# Design review: a minibinder for ribonuclease VapC

The target is ribonuclease VapC from the Terrabacteria group.

Target sequence: MTTSGMTEPGTRGILDTSVLIAADVTPIPGQLAISVVSLAELRFGVLVAKDSTARSARLARLVALERRFDPLPVDESVADSYGRLAARVVEVGRQPRARVMDLLIAATAHAHGAAVYTRNVADFADLEDLVRVVPA

Starting binder: MTEEEEKNSILGRIRRLPGFEKLAESGMSLNDLWIAYQAKHEEKSPFVTIFTEEEYEELKAER

In silico complex, binder last:
């Protein structure tokens, strides 16, 4: 069954934190969301910025994101997806605990039927059966 | 594309935003700049269209 006849919801993406912080990301189409996990990482980045210019720039970006996006929470459906993805990581002989933030972002995408947009496709390579990963 | 079409392009519109030069100096991508504009004019949403398909194709065609 194709998604033809459905409006815009068939092309959904979650922007991972690497996309949200990079200056050289090209325009991204589609219906896009961010995870509250990325919000946590961005708030950390503001607090640890090495100087006031960097801090001010990071804060301006974060404020705009928070005003435009209602970040997707880690709710029960995301937790369910996390379990499935973490189990896959174990199946391929890897440690899910080493990558919890990435797995929670991927789980958010999985729960919402969305792709993950990332600067670091390799970080999600073992999940490609379950979550579409798009380089940005 | 004519010179007039380039002036009216999405990229041209972004460059004419109030405070663009200051925001661009802060290291913002085109996505970030347009999100900042939308934040002043659009309501908050879980899923956001930064660039419509038409705008995206226009930006892609501009190289």

All structures and binding outcomes here are computed predictions, not measurements.

## Helix 4 and the following loop

The first candidate combines Ile35Trp and Glu43Asp. Binder Ile35, in helix 4, rests against target Ala64, Leu65, Arg68 and Phe69, while the loop backbone at Glu43 hydrogen-bonds to target Arg68. With these mutations, predicted binding goes down sharply. Trp35 meets target Arg61, Leu65 and Phe69, Asp43 only grazes Arg68, and contacts shift around binder positions 26 to 31. The large ring may displace the helix, though either mutation could be responsible.

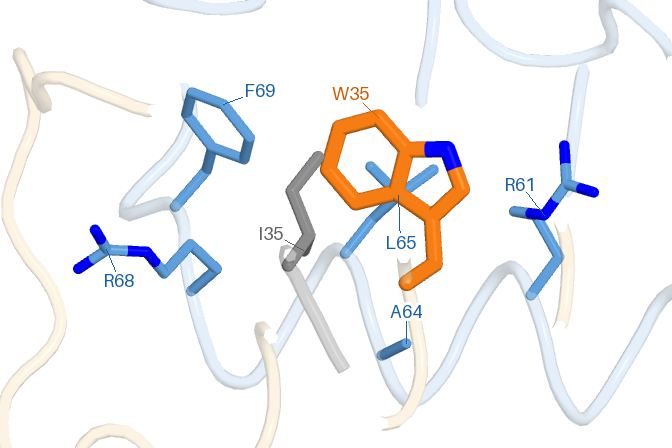
Ile35Trp, with the old side chain gray, the new one orange, and target Arg61, Ala64, Leu65, Arg68 and Phe69 blue. Each close-up shows one of several predicted models, with close polar atoms joined by dashes; only those that persist from model to model count as bonds in the text.

Glu42Lys and Phe47Ile both alter the loop. Glu42 lies against target Arg68, and Phe47 sits among target Arg12, Gln31, Leu32, Ala33, Leu72 and His112. If the binder takes on both, its engagement will likely be severely impaired. No reliable bound arrangement emerges, so charge repulsion at 42 and an underfilled pocket at 47 are only conjectures.

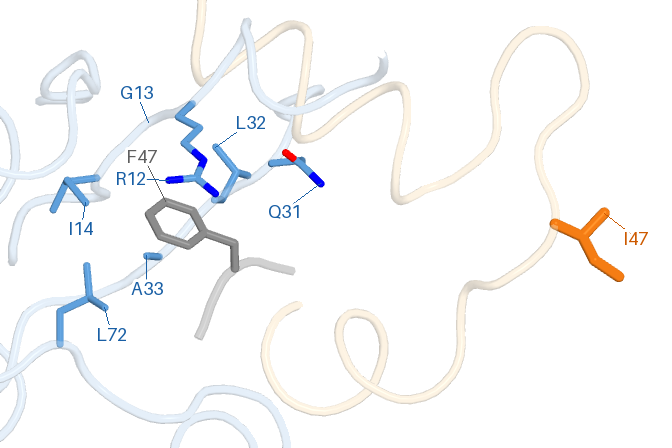
Phe47Ile, overlaid on the working design's pose, near target Arg12, Gln31, Leu32, Ala33 and Leu72.

Lys44Phe replaces a loop lysine that hydrogen-bonds to the backbone of target Glu66 and lies along Arg68, Phe69 and Asp70. The probable result is a large impairment. The binder cannot be placed with confidence, leaving no contacts to interpret, but a rigid aromatic ring may fit poorly here.

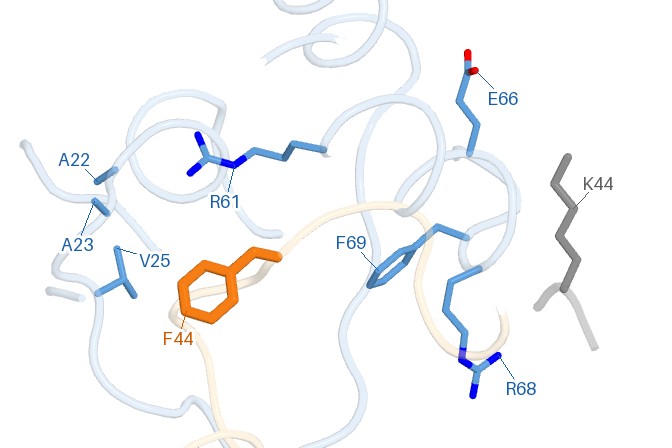
Lys44Phe, overlaid on the working design's pose, near target Glu66, Arg68 and Phe69.

Lys40Glu and Phe47Trp change a helix 4 residue with no stable target contact and the loop's pocket-filling ring. If you make both mutations, predicted binding goes up. Trp47 keeps the old ring's partners and adds target Ile14 and, in this model, Ala114, while Glu40 brushes target Arg67. Fuller packing and a complementary charge could each contribute. Both mutations enter the working design.

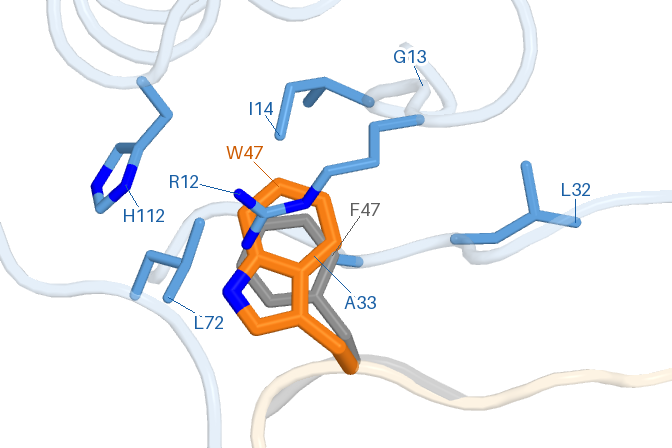
Phe47Trp among target Arg12, Ile14, Leu32, Ala33, Leu72 and His112.

Next come Asn31Glu and Thr49Arg. In helix 4, Asn31 hydrogen-bonds to the target backbone at Val25, Thr26 and Ile28; in the loop, Thr49 skims target Gly30 and Gln31. Engagement will likely be impaired, so neither is kept. Arg49 settles against target Gly30, but Glu31 loses the hydrogen bonds. Glutamate cannot donate to backbone carbonyls as asparagine does, a plausible cause that this pair does not isolate.

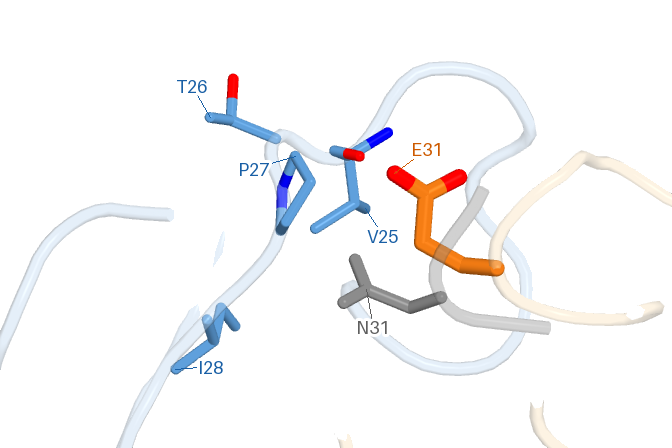
Asn31Glu beside target Val25, Thr26, Pro27 and Ile28.

Asp32Glu and Val48Ile each add a carbon. Asp32, in helix 4, packs against target Arg61 and forms a salt bridge with it. Loop residue Val48 pairs backbones with target Leu32 and touches Arg68 and Phe69. The verdict is probable impairment, and both are dropped. Glu32 keeps the bridge without the packing, and Ile48 keeps valine's contacts. Binder Ile35 and Tyr56 lose target Ala64 and Pro29, respectively, suggesting that added bulk at either site nudges the binder.

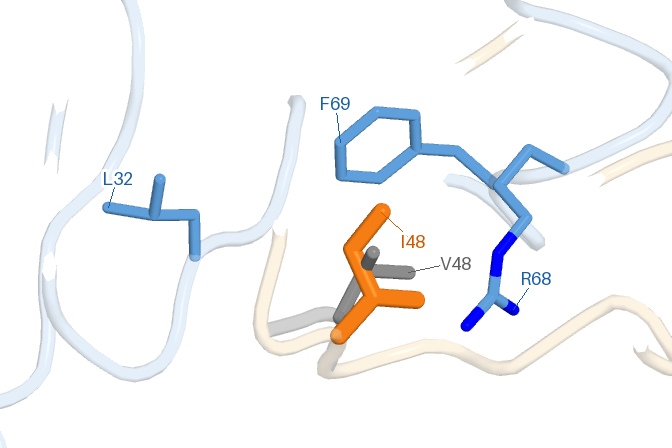
Val48Ile beside target Leu32, Arg68 and Phe69.

Asp32Leu puts a hydrocarbon side chain in place of that same partner of target Arg61. With this mutation, predicted binding goes up. Binder Leu32 now packs against target Leu65, and binder Met28 reaches target Ala60. Nonpolar burial apparently outweighs losing both the salt bridge and binder Gly27's backbone hydrogen bond to Arg61. Asp32Leu joins the working design.

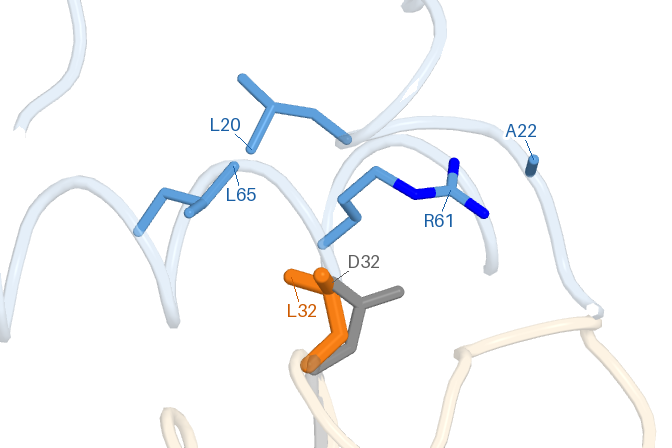
Asp32Leu near target Leu20, Ala22, Arg61 and Leu65.

## The flanking helices and the patch around target Arg68

Lys60Glu reverses a charge in helix 5, at a position with no lasting target contact. Engagement will likely be preserved. Glu60 finds no steady partner either, which probably explains the indifference. The working design keeps lysine.

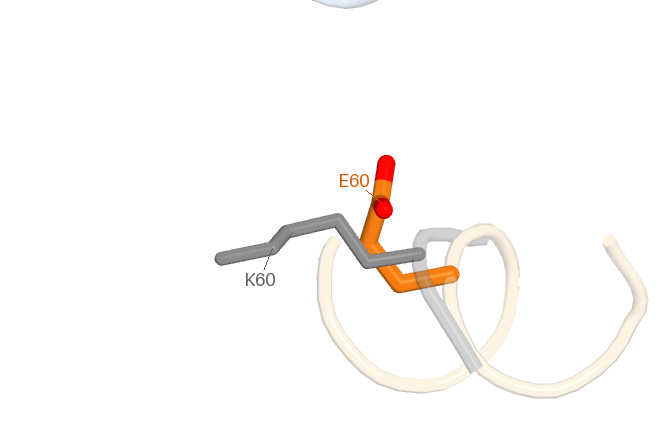
Lys60Glu, with no target residue close enough to draw.

Ser26Ala removes the hydroxyl from a helix 3 residue resting on target Ala57. This is a probable wash and is not adopted. Ala26 holds the same contact, although binder Met28 leaves target Ala60. The hydroxyl seems dispensable against this small nonpolar partner.

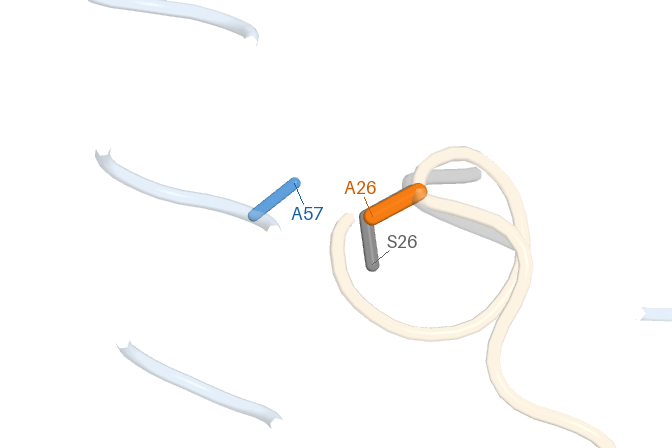
Ser26Ala beside target Ala57.

Gln38Asp places an acid in helix 4, where glutamine lies against target Arg68 and hydrogen-bonds to it. If you make this mutation, predicted binding falls steeply, so glutamine stays. Asp38 forms a salt bridge with Arg68 but lacks the packing, and a bridge that binder Glu40 makes to target Arg67 in the working design disappears. Glutamine's reach may matter more than an opposite charge.

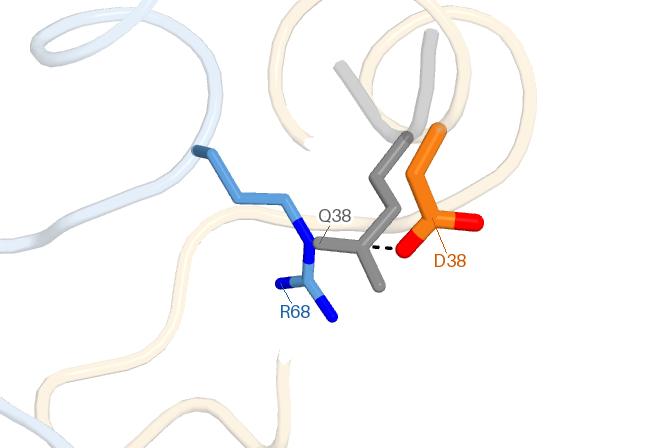
Gln38Asp beside target Arg68.

Tyr56Phe takes the hydroxyl off a helix 5 ring that covers target Pro27 and Pro29. The binder's engagement will likely be unchanged. Phe56 keeps both prolines and adds target Ile28, suggesting that the ring does the work. The working design retains tyrosine.

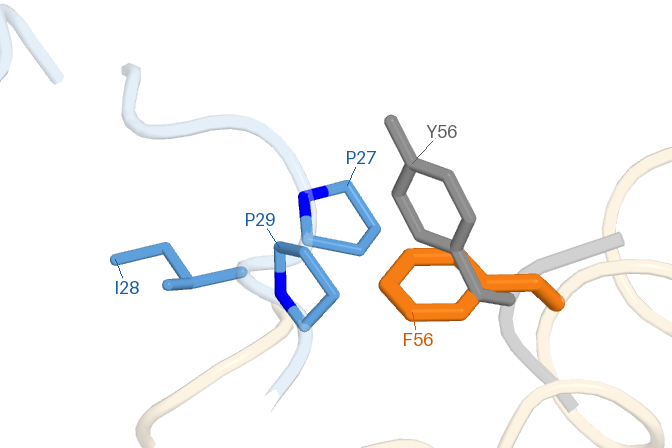
Tyr56Phe beside target Pro27, Ile28 and Pro29.

Lys44Ile revisits the loop lysine, which now forms a salt bridge with target Asp70 alongside its earlier packing and its bond to the Glu66 backbone. The result is a probable wash, and lysine remains. Ile44 gives up those polar interactions but still lies against target Arg68, Phe69 and Asp70. Taken with Lys44Phe, this suggests that aliphatic packing suffices where an aromatic ring fits badly, though the two were tried in different backgrounds.

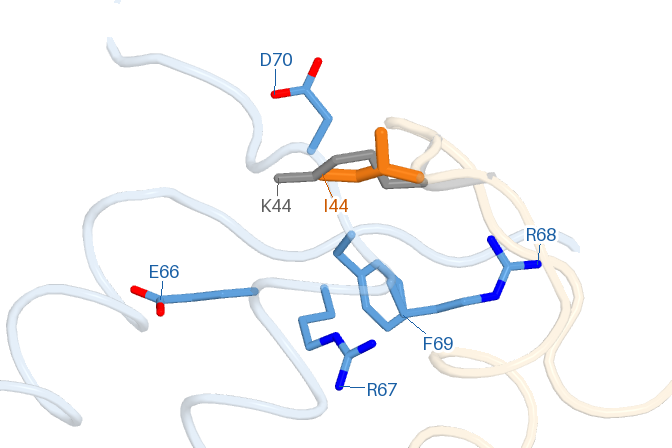
Lys44Ile near target Glu66, Arg67, Arg68, Phe69 and Asp70.

Glu58Arg and Lys60Glu reverse two charges on helix 5, neither in regular contact with the target. With both, predicted binding stays put. The new side chains also stay off the interface, presumably facing solvent, and neither is carried forward.

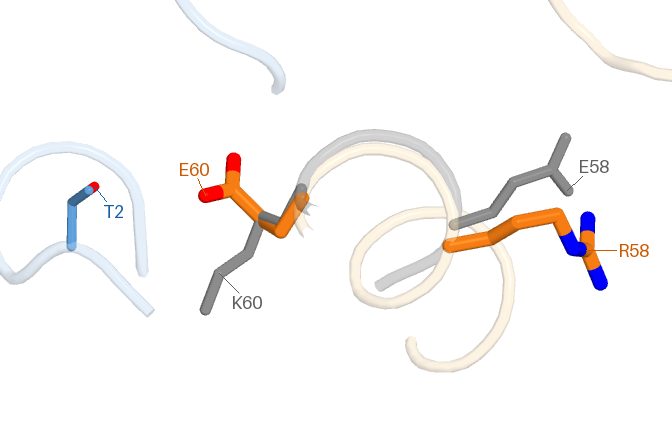
Glu58Arg and Lys60Glu, shown with target Thr2.

## The target's Ala60 to Leu65 surface and Pro27 loop

Leu32Ser puts a small polar residue where the binder's helix 4 meets target Leu65. Engagement will likely be impaired, and leucine is retained. Ser32 only grazes target Leu20 and Arg61, while binder Met28 leaves target Ala60 and binder Lys44 loses its bridge to target Asp70. Across the residues tried here, hydrophobic bulk appears to be the useful property.

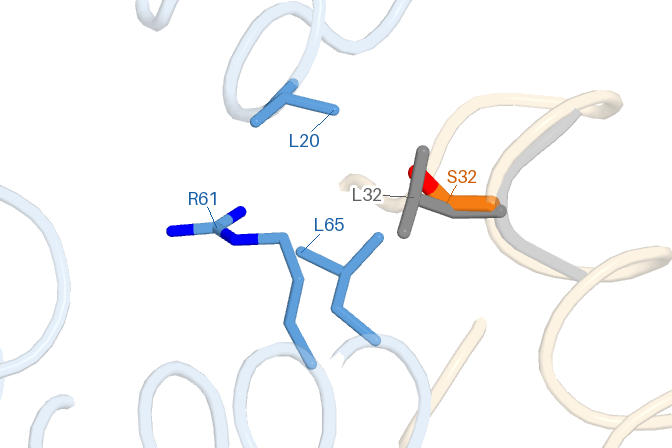
Leu32Ser near target Leu20, Arg61 and Leu65.

Phe51Ile replaces a loop ring that lies on target Pro27. The outcome is probable impairment, so phenylalanine stays. Ile51 touches target Pro27, Ile28 and Pro29, but its neighbors rearrange. Binder Leu30 and Asn31 pair backbones with target Val25, Asn31 loses its side-chain bonds to target Val25 and Thr26, and binder Tyr56 leaves Pro27. The flat ring may keep this whole cluster aligned.

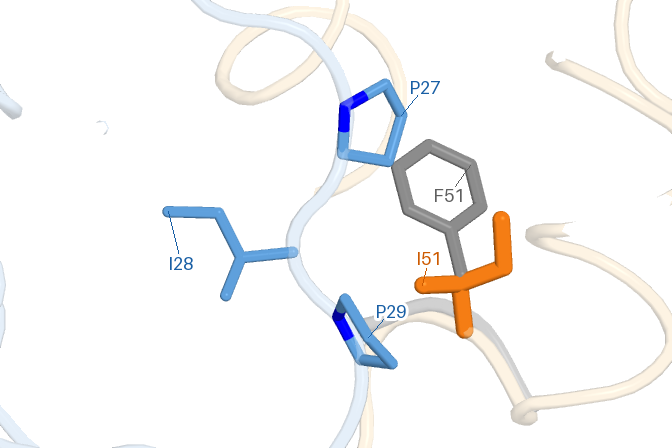
Phe51Ile beside target Pro27, Ile28 and Pro29.

Lys7Arg comes with Met28Phe. Lys7, in helix 1, has no consistent target partner, while loop residue Met28 rests on target Ala60 and Arg61. If you make both mutations, predicted binding holds level, and neither is adopted. Arg7 stays off the interface and Phe28 covers the same residues as methionine, so the ring seems to add little.

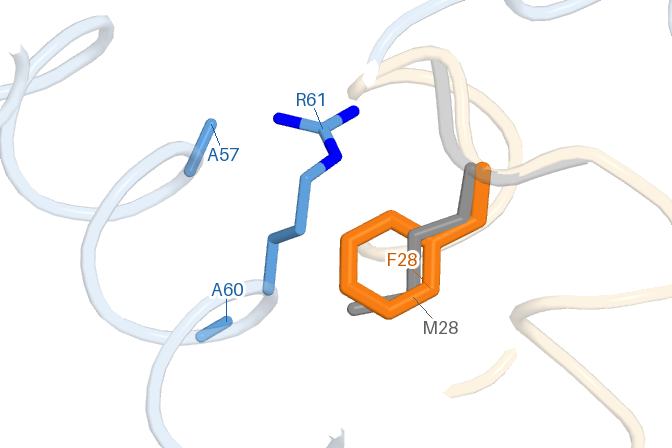
Met28Phe near target Ala57, Ala60 and Arg61.

Another candidate pairs Glu6Lys with Met28Phe, changing a helix 1 residue outside the interface and the same methionine over target Ala60 and Arg61. Engagement will likely be preserved, and the working design is unchanged. Lys6 finds no stable partner and Phe28 again keeps methionine's contacts, suggesting that this surface accepts either hydrophobic shape.

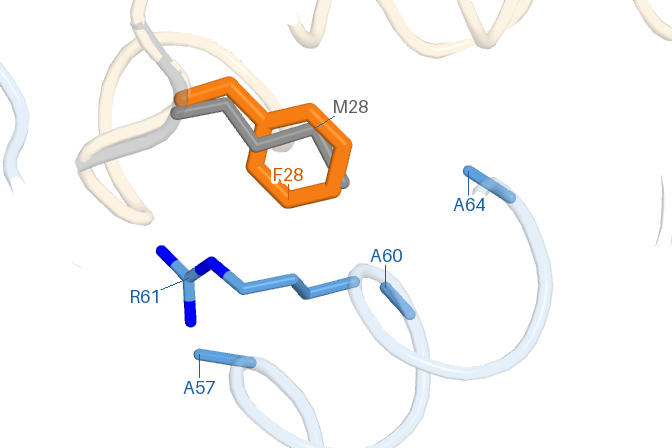
Met28Phe near target Ala57, Ala60, Arg61 and Ala64.

## The whole interface

The best design carries Asp32Leu, Lys40Glu and Phe47Trp. It is predicted to bind far better than the starting binder, with a confidently modeled interface.

Final binder: MTEEEEKNSILGRIRRLPGFEKLAESGMSLNLLWIAYQAEHEEKSPWVTIFTEEEYEELKAER

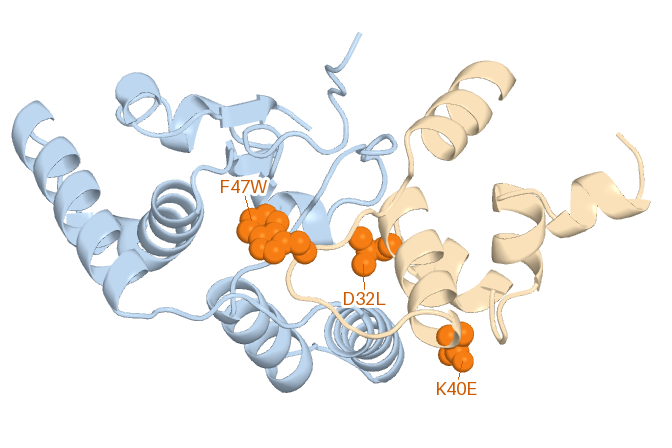
The final complex, with the target pale blue, the binder pale orange and the side chains that differ from the start as orange spheres.

The predictions favor a binder with leucine at 32 against target Leu65, and a large aromatic at 47 in the pocket around target Ile14, Leu32 and Leu72. The evidence for Trp47 is shared with Glu40, which pairs with target Arg67. They also favor Gln38 along target Arg68, Phe51 on target Pro27, and a hydrogen-bond donor such as Asn31 facing the nearby target backbone. The preferred model keeps the backbone pairing of binder Ser45 with target Arg68 and Asp70, and of binder Val48 with target Leu32.

Predicted binding tolerates alanine at binder position 26, phenylalanine at 28 or 56, isoleucine at 44, and the surface changes tried on helices 1 and 5. The predictions argue against serine at 32, aspartate at 38, phenylalanine at 44 and isoleucine at 51. Glutamate at 31 or 32, tryptophan at 35 and isoleucine at 47 or 48 also warrant caution, although each was tried only alongside another mutation.